Researcher: The target is riboflavin kinase from Desulfurococcaceae: MYLVLRGEVVEGFGVGAKYVTMPSYNILLTELLDGVPYPGTLNIRINSTYEELVKNCTPSNIKSIVVGGEERGGFYYWFGEILGKENLWVLVTRPHLSKHEPDIIEVLAEENLREKLSLRNGSEITLKIYCGELTSSRK

The starting nanobody is: QVQLVESGGGLVQAEGSLRLSCLVSGDIFSDALLGWYRQAPGKQREFVARISSDGSTKYADSVRGRFTISKDNSKKTLYLQMGSLQPEDTAVYYCRLTYSTIYWGQGTQVTVSS

Folding the sequences together gives this model.
Amino acid sequence: MYLVLRGEVVEGFGVGAKYVTMPSYNILLTELLDGVPYPGTLNIRINSTYEELVKNCTPSNIKSIVVGGEERGGFYYWFGEILGKENLWVLVTRPHLSKHEPDIIEVLAEENLREKLSLRNGSEITLKIYCGELTSSRK
Amino acid sequence: QVQLVESGGGLVQAEGSLRLSCLVSGDIFSDALLGWYRQAPGKQREFVARISSDGSTKYADSVRGRFTISKDNSKKTLYLQMGSLQPEDTAVYYCRLTYSTIYWGQGTQVTVSS
Repeated sequence: MYLVLRGEVVEGFGVGAKYVTMPSYNILLTELLDGVPYPGTLNIRINSTYEELVKNCTPSNIKSIVVGGEERGGFYYWFGEILGKENLWVLVTRPHLSKHEPDIIEVLAEENLREKLSLRNGSEITLKIYCGELTSSRK
Repeated sequence: QVQLVESGGGLVQAEGSLRLSCLVSGDIFSDALLGWYRQAPGKQREFVARISSDGSTKYADSVRGRFTISKDNSKKTLYLQMGSLQPEDTAVYYCRLTYSTIYWGQGTQVTVSS
């Protein structure tokens, strides 16, 4: 099962590069992408909330990450693609301790998505995200 | 559950060709991101090729023009057609499927003799 989402590119707090480049996060994200992530995230406003997204499309959930022997916040993630002339492989994330509004998700990839797709704040993108199985309600 | 089974590996002479297959169990094949990876002895696993659900492809620079990734949704099978093989292509080749999580096959050995 997958969902197709439309969303609007928005300005973030500028902290995405910090988290993506933090060693323990970078190692994990590199393994998930099977490639070194571009140091930054693309912030997308969706028509709902991340809680609704989690409910309707089961993510993978990293509960915490250990950095220097300390536990730090985890994140929800989905594998996905930005749809266009050619589909681009991406990781869609929502950190558990994110300070963004609930309708914001963060997209990261091996490339600078703003440059590759000529995106600006207000640009619309279409995401296809892959959902985990519903454990109790259907199967 | 989802299982991936590679076949088609073996010993081939340089400049030869091989076709690898990866049979996937489960209903997610047509929607998934599918790929081939390889690992030579003493080296890290490296990307070879991948194909998206819409048929869009990407290749590593080292194989572009020589390898072709394709799939058959009705047979739930991913293919890698390898041409102009060189000894440097010797590795264990792995099928990978990405959907909600990542699935790997067991690998199939390809050996290219000079």

How does it sit?

Modeller: The structures and outcomes here are all computed predictions of the interface, not measurements. Numbering runs sequentially along each chain, without an antibody scheme. The binder covers target strands carrying F79, W89 and Y130, plus neighbouring loops. Binder L33 in CDR1 touches W89, while T98 in CDR3 rests on F79 and W89. Binder Y37 hydrogen-bonds to target D34, and salt bridges join binder R96 to D34 and binder K58 to target E110.

Researcher: Binder D31 touches target Y2 and hydrogen-bonds to Y130 through its backbone. Binder D54, in CDR2, bonds to target N87. In CDR3, Y99 contacts target M1 and Y130, and I102 touches F79. Would D31E, D54S, Y99M and I102F make the binder better?

Modeller: Probably, yes, by a wide margin, so this becomes the current lead. Binder E31 and M99 keep the Y130 contacts, while S54 nearly releases N87. F102 covers target L32 as well as F79, and binder R50 and K58 gain bonds to the backbone of target L33 and D34. The larger ring plausibly fills a hydrophobic patch, though no swap is isolated.

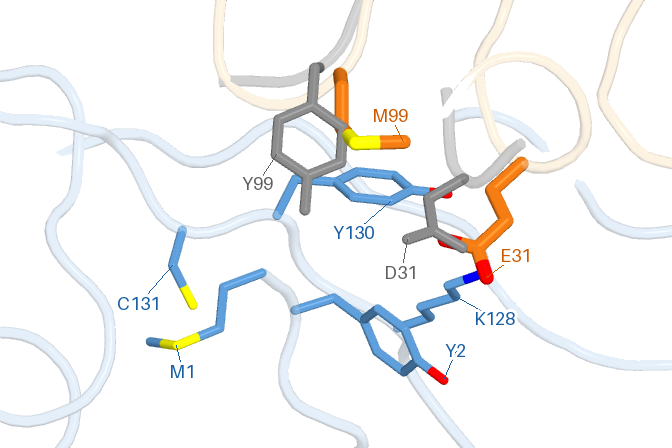
Y99M and D31E near target M1, Y2 and Y130, with old side chains gray, new ones orange and target residues blue. Only one of the repeated predictions is pictured each time, with dashes for its possible hydrogen bonds; the text follows the consensus of the predictions, so the two can differ.

Researcher: In CDR3, R96 pairs with target D34, T101 grazes F79, and Y103 has no steady partner. Assess whether R96K, T101S and Y103W damage binding.

Modeller: They do; predicted binding suffers badly. Binder K96 keeps the salt bridge, S101 loses contact and W103 reaches target S137. The pose shifts and binder F102 leaves target L32, so retaining the charge pair seems insufficient.

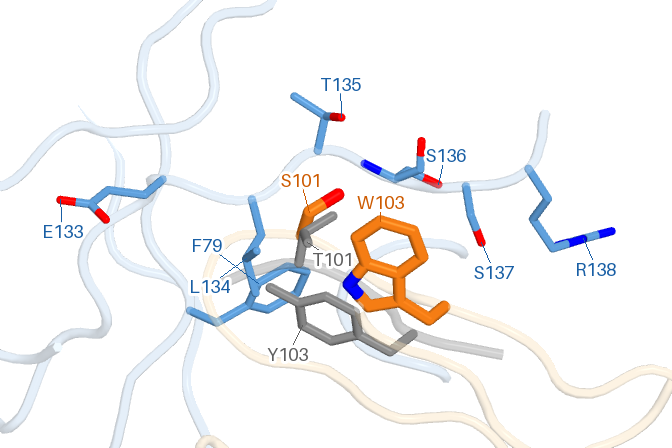
Y103W and T101S with target F79 and S137.

Researcher: Binder S56 in CDR2 skims target E86, R96 pairs with D34, and T98 lies on F79 and W89. Is the S56N, R96M, T98S version a better binder than the current lead?

Modeller: No, it is predicted to be much poorer. In a shifted pose, binder N56 bonds to target E81 and the N87 backbone, but M96 and S98 hold nothing steadily. Removing arginine's charge and threonine's methyl group may cost more than those bonds repay.

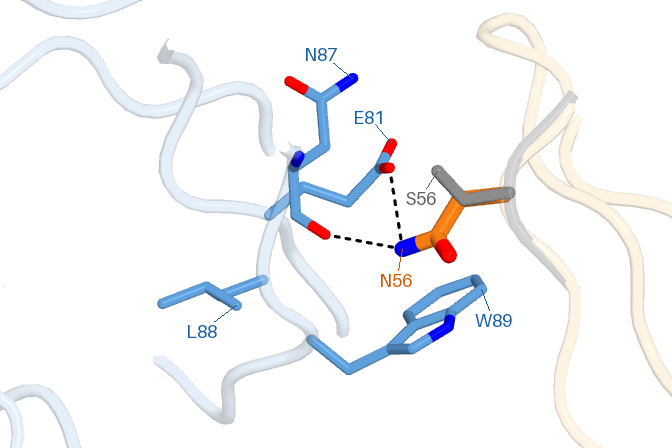
S56N with target E81, N87 and W89.

Researcher: Binder S54 just brushes target N87, T98 contacts F79 and W89, and Y103 is unengaged. Would you expect S54R, T98F and Y103T to destabilise the complex?

Modeller: Yes, it is likely much destabilised. No reliable pose emerges, so there are no new contacts to read. Phenylalanine might crowd the target's aromatic rings, but that is conjecture.

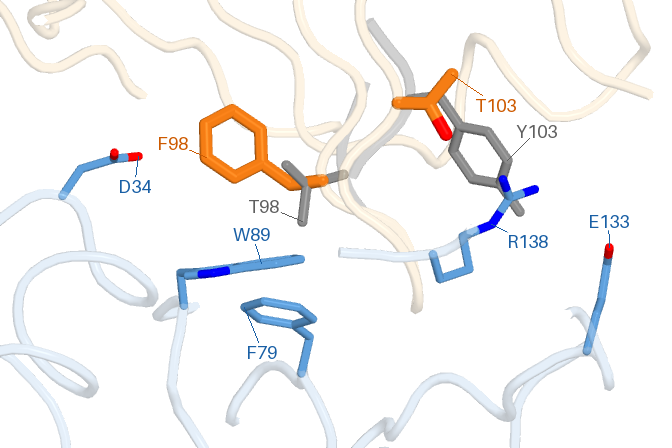
T98F and Y103T laid onto the earlier pose, near target D34, F79 and W89.

Researcher: Binder L33 touches target W89, S53 now bonds to E81, T98 meets F79 and W89, and Y103 is free. Classify the effect of L33P, S53G, T98D and Y103F on binding.

Modeller: Sharply decreased, in the prediction. The pose moves: binder P33 touches target W89 and Y130, G53 loses the E81 bond, D98 keeps only F79, and F103 stays free. Glycine has no hydroxyl to offer, and a carboxylate probably suits the aromatic patch poorly.

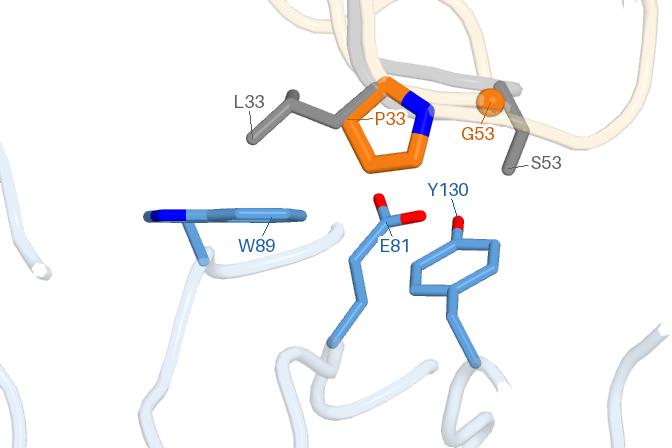
S53G and L33P with target E81, W89 and Y130.

Researcher: Binder E31 bonds through its backbone to target Y130, S56 skims E86, T98 spans F79 and W89, and S100 touches Y130 and C131. Would E31D, S56N, T98N and S100R improve the binder?

Modeller: Probably not; it looks far worse. Binder N56 bonds to target E81 and N87, and R100 reaches P59, S60 and G132. However, D31 touches only Y2, N98 misses W89, and M99 leaves Y130. Losing those aromatic contacts may outweigh the gains.

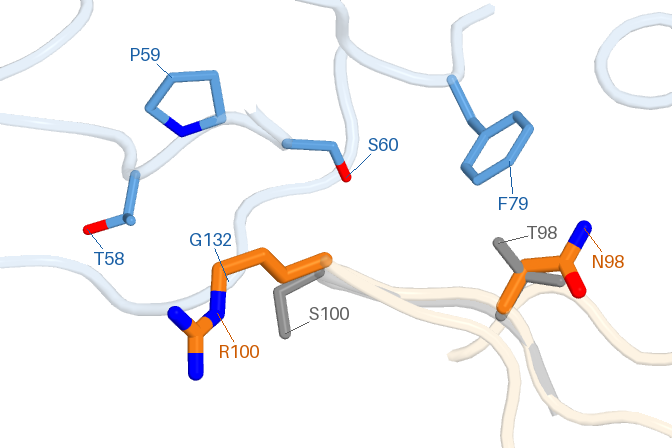
S100R and T98N with target P59, S60, F79 and G132.

Researcher: Binder S53 bonds to target E81, R96 pairs with D34, S100 rests on Y130 and C131, and Y103 has no partner. Do S53F, R96K, S100Q and Y103R damage binding?

Modeller: They do; predicted binding falls steeply, and the placement is too uncertain to describe. Phenylalanine cannot replace serine's hydrogen bond, but the loss cannot be pinned on one swap.

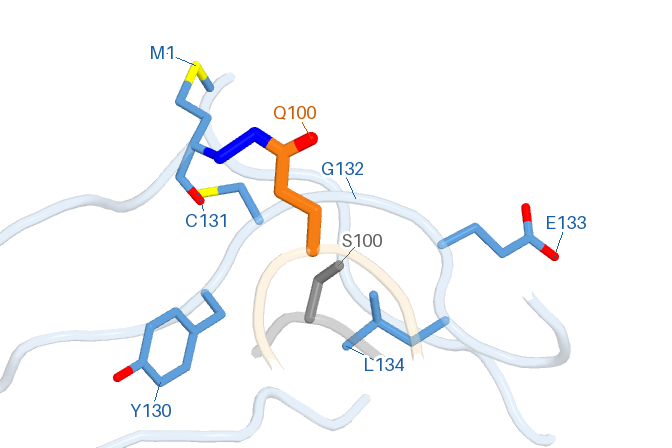
S100Q with target Y130, C131 and G132.

Researcher: Binder L33 touches target W89, T98 touches F79 and W89, M99 touches Y130, and S100 touches Y130 and C131. Does the L33A, T98W, M99L, S100I version beat the current lead?

Modeller: No, it is modelled as a much poorer binder. Binder A33, W98 and L99 still find the aromatic residues, and I100 turns to target M1. But the pose shifts, and binder R50 loses its links to target L33 and E110. The added bulk may push the binder out of register.

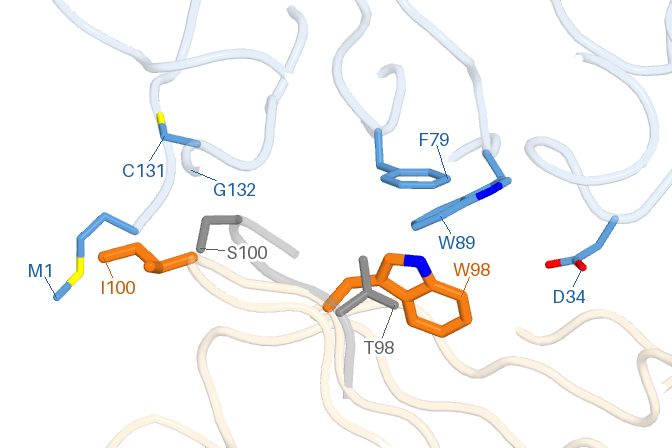
S100I and T98W with target M1, F79 and W89.

Researcher: In CDR2, R50 forms salt bridges with target D34 and E110 and bonds to the target's L33 backbone. Binder K58 engages E110 and the D34 backbone, while Y103 is free. Would R50N, K58S and Y103R destabilise the complex?

Modeller: Yes, probably severely. The binder finds no dependable position. Short, neutral side chains cannot form those salt bridges, which suggests this acidic patch needs positive partners.

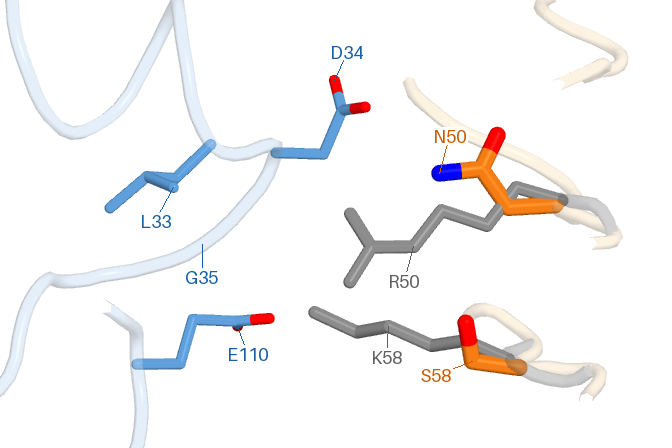
K58S and R50N laid onto the earlier pose, near target L33, D34 and E110.

Researcher: Binder S100 sits against target Y130 and C131. How would you classify the effect of S100Q alone?

Modeller: Predicted binding is increased, and this becomes the current lead. Binder Q100 hydrogen-bonds to target S60 and the P59 backbone, and lies against C131 and G132. Glutamine's reach and its amide, both donor and acceptor, probably suit this polar edge. The earlier design containing it likely suffered from its companion swaps.

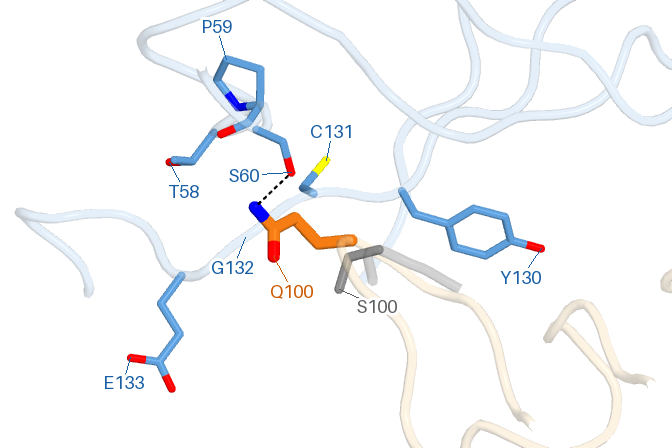
S100Q with target P59, S60, C131 and G132.

Researcher: Binder M99 touches target Y130, Q100 bonds to P59 and S60, and F102 rests on F79. Would M99Y, Q100S and F102I make the binder better?

Modeller: Probably not; it looks much worse, with no trustworthy pose. These restore the starting CDR3, suggesting that the newer residues matter collectively, although only glutamine has been assessed alone.

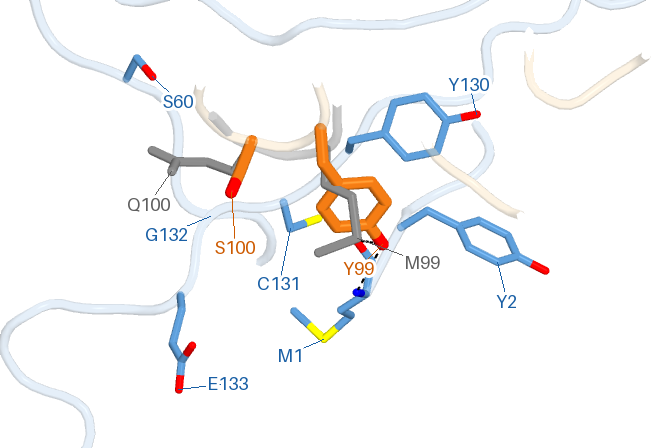
Q100S and M99Y with target M1, S60 and Y130.

Researcher: Binder L33 now lies against target E81, W89 and Y130. Assess whether L33Y damages binding.

Modeller: It does; computed binding suffers greatly. Binder Y33 keeps those contacts and bonds to the target's G80 backbone. But binder E31 loses a backbone bond to K128, and S53 loses bonds to E81 and N87. In this orientation, the ring seems to disturb its neighbours.

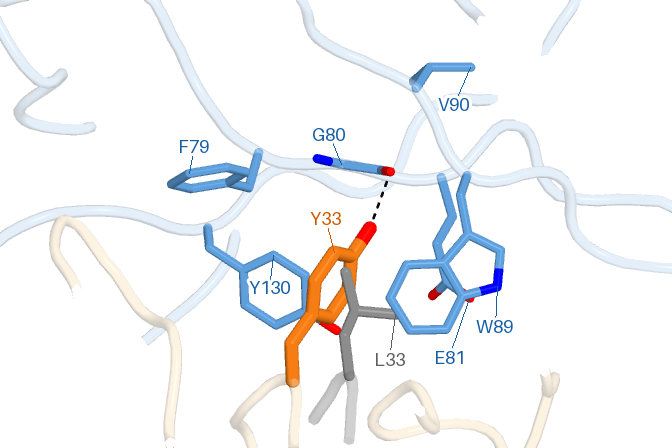
L33Y with target G80, E81, W89 and Y130.

Researcher: Binder R50 and K58 engage target D34 and E110, R96 pairs with D34, and S52 grazes E81 and N87. Is the R50W, S52Q, K58Y, R96H version a better binder?

Modeller: No, it is expected to be far poorer, and no convincing pose appears. Replacing the positive side chains with largely neutral rings probably leaves the target's acids without partners.

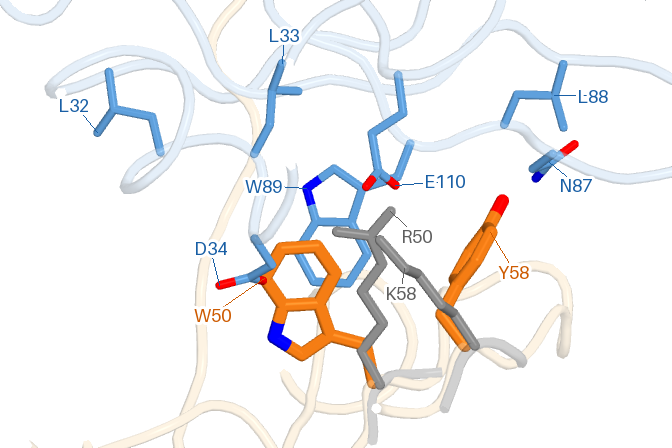
R50W and K58Y laid onto the earlier pose, near target D34, W89 and E110.

Researcher: Binder L33 contacts target E81, W89 and Y130, while S52 grazes E81 and N87, and S56 grazes E86 and N87. Would you expect L33Y, S52T and S56N to destabilise the complex?

Modeller: No, it is likely stabilised, and this becomes the current lead. Binder Y33 now hydrogen-bonds to target D34 and rests on D34 and W89. Binder Q100 gains Y130, although E31 loses its backbone bonds. T52 has no steady contact and N56 only skims E86. Since L33Y alone fared badly, the CDR2 swaps may help redirect the ring, though the contacts don't show how.

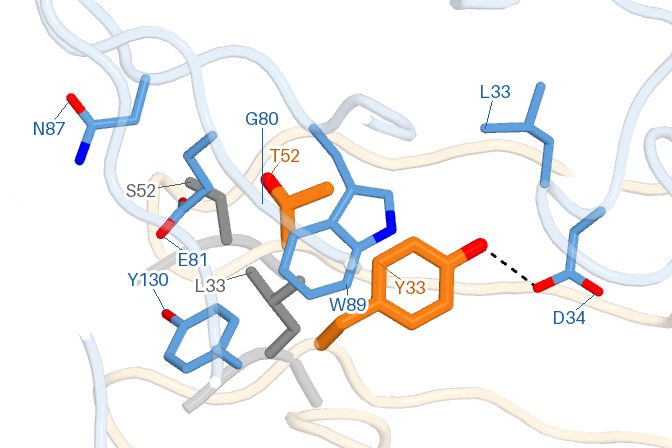
L33Y and S52T with target D34, E81 and W89.

Researcher: Binder T98 touches target F79 and W89, T101 is free, and F102 covers L32 and F79. Classify the effect of T98E, T101L and F102Y.

Modeller: Predicted binding is greatly decreased, with no settled pose. Glutamate would bring negative charge to an aromatic patch near target D34, which is one possible cause.

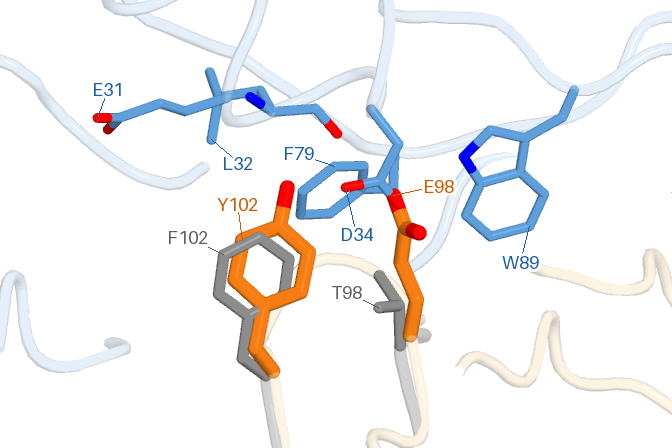
T98E and F102Y laid onto the earlier pose, near target L32, D34, F79 and W89.

Researcher: Binder Y33 bonds to target D34, S53 bonds to E81, T98 touches F79 and W89, and F102 covers L32 and F79. Would Y33R, S53R, T98I and F102Y improve things?

Modeller: Probably not; it looks far worse. Binder R33 forms salt bridges with target D34 and E110, R53 pairs with E81, and I98 keeps the aromatic contacts. Yet the pose shifts, Y102 misses F79, and binder K58 loses its bond to the D34 backbone. Extra charge pairs apparently cannot make up for the altered fit.

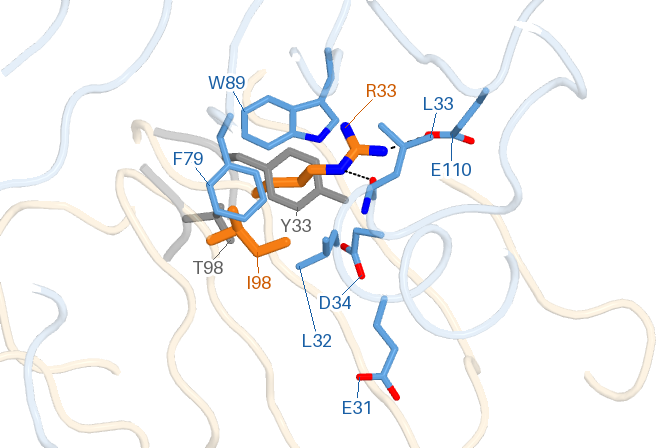
Y33R and T98I with target D34, F79, W89 and E110.

Researcher: Which design is best overall?

Modeller: The one carrying D31E, L33Y, S52T, D54S, S56N, Y99M, S100Q and I102F. It has a confidently modelled interface and is predicted to bind far better than the start: QVQLVESGGGLVQAEGSLRLSCLVSGDIFSEAYLGWYRQAPGKQREFVARITSSGNTKYADSVRGRFTISKDNSKKTLYLQMGSLQPEDTAVYYCRLTMQTFYWGQGTQVTVSS

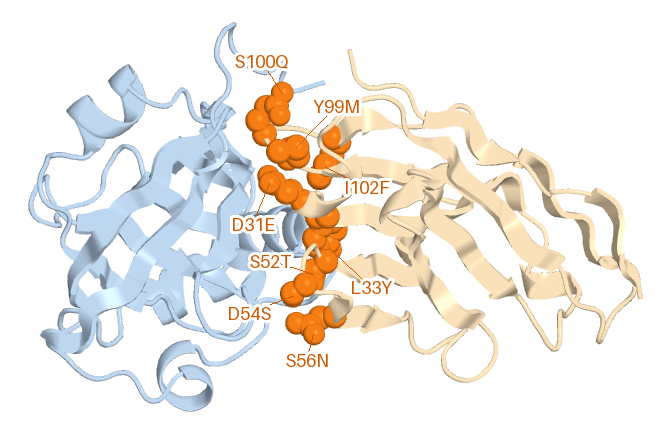
The final complex, with the target pale blue, the binder pale orange and changed side chains as orange spheres.

Researcher: What does this target want from a binder?

Modeller: The predictions favor positive and hydrogen-bonding partners for its acids: binder R96, Y33 and Y37 at target D34, K58 at E110, and S53 at E81. Binder E31 pairs with target K128. R50 seems worth keeping, though it was only replaced alongside K58.

For the hydrophobic surface, they favor compact T98 against target F79 and W89, aromatic F102 over L32 and F79, and M99 on Y130. A long, neutral, polar Q100 suits the edge by C131 and is the only gain isolated to one swap.

They argue against stripping the positive charges, installing Y33 without its CDR2 companions, or adding contacts that displace the binder. Every design replacing T98 also fared much worse, though always with other swaps present.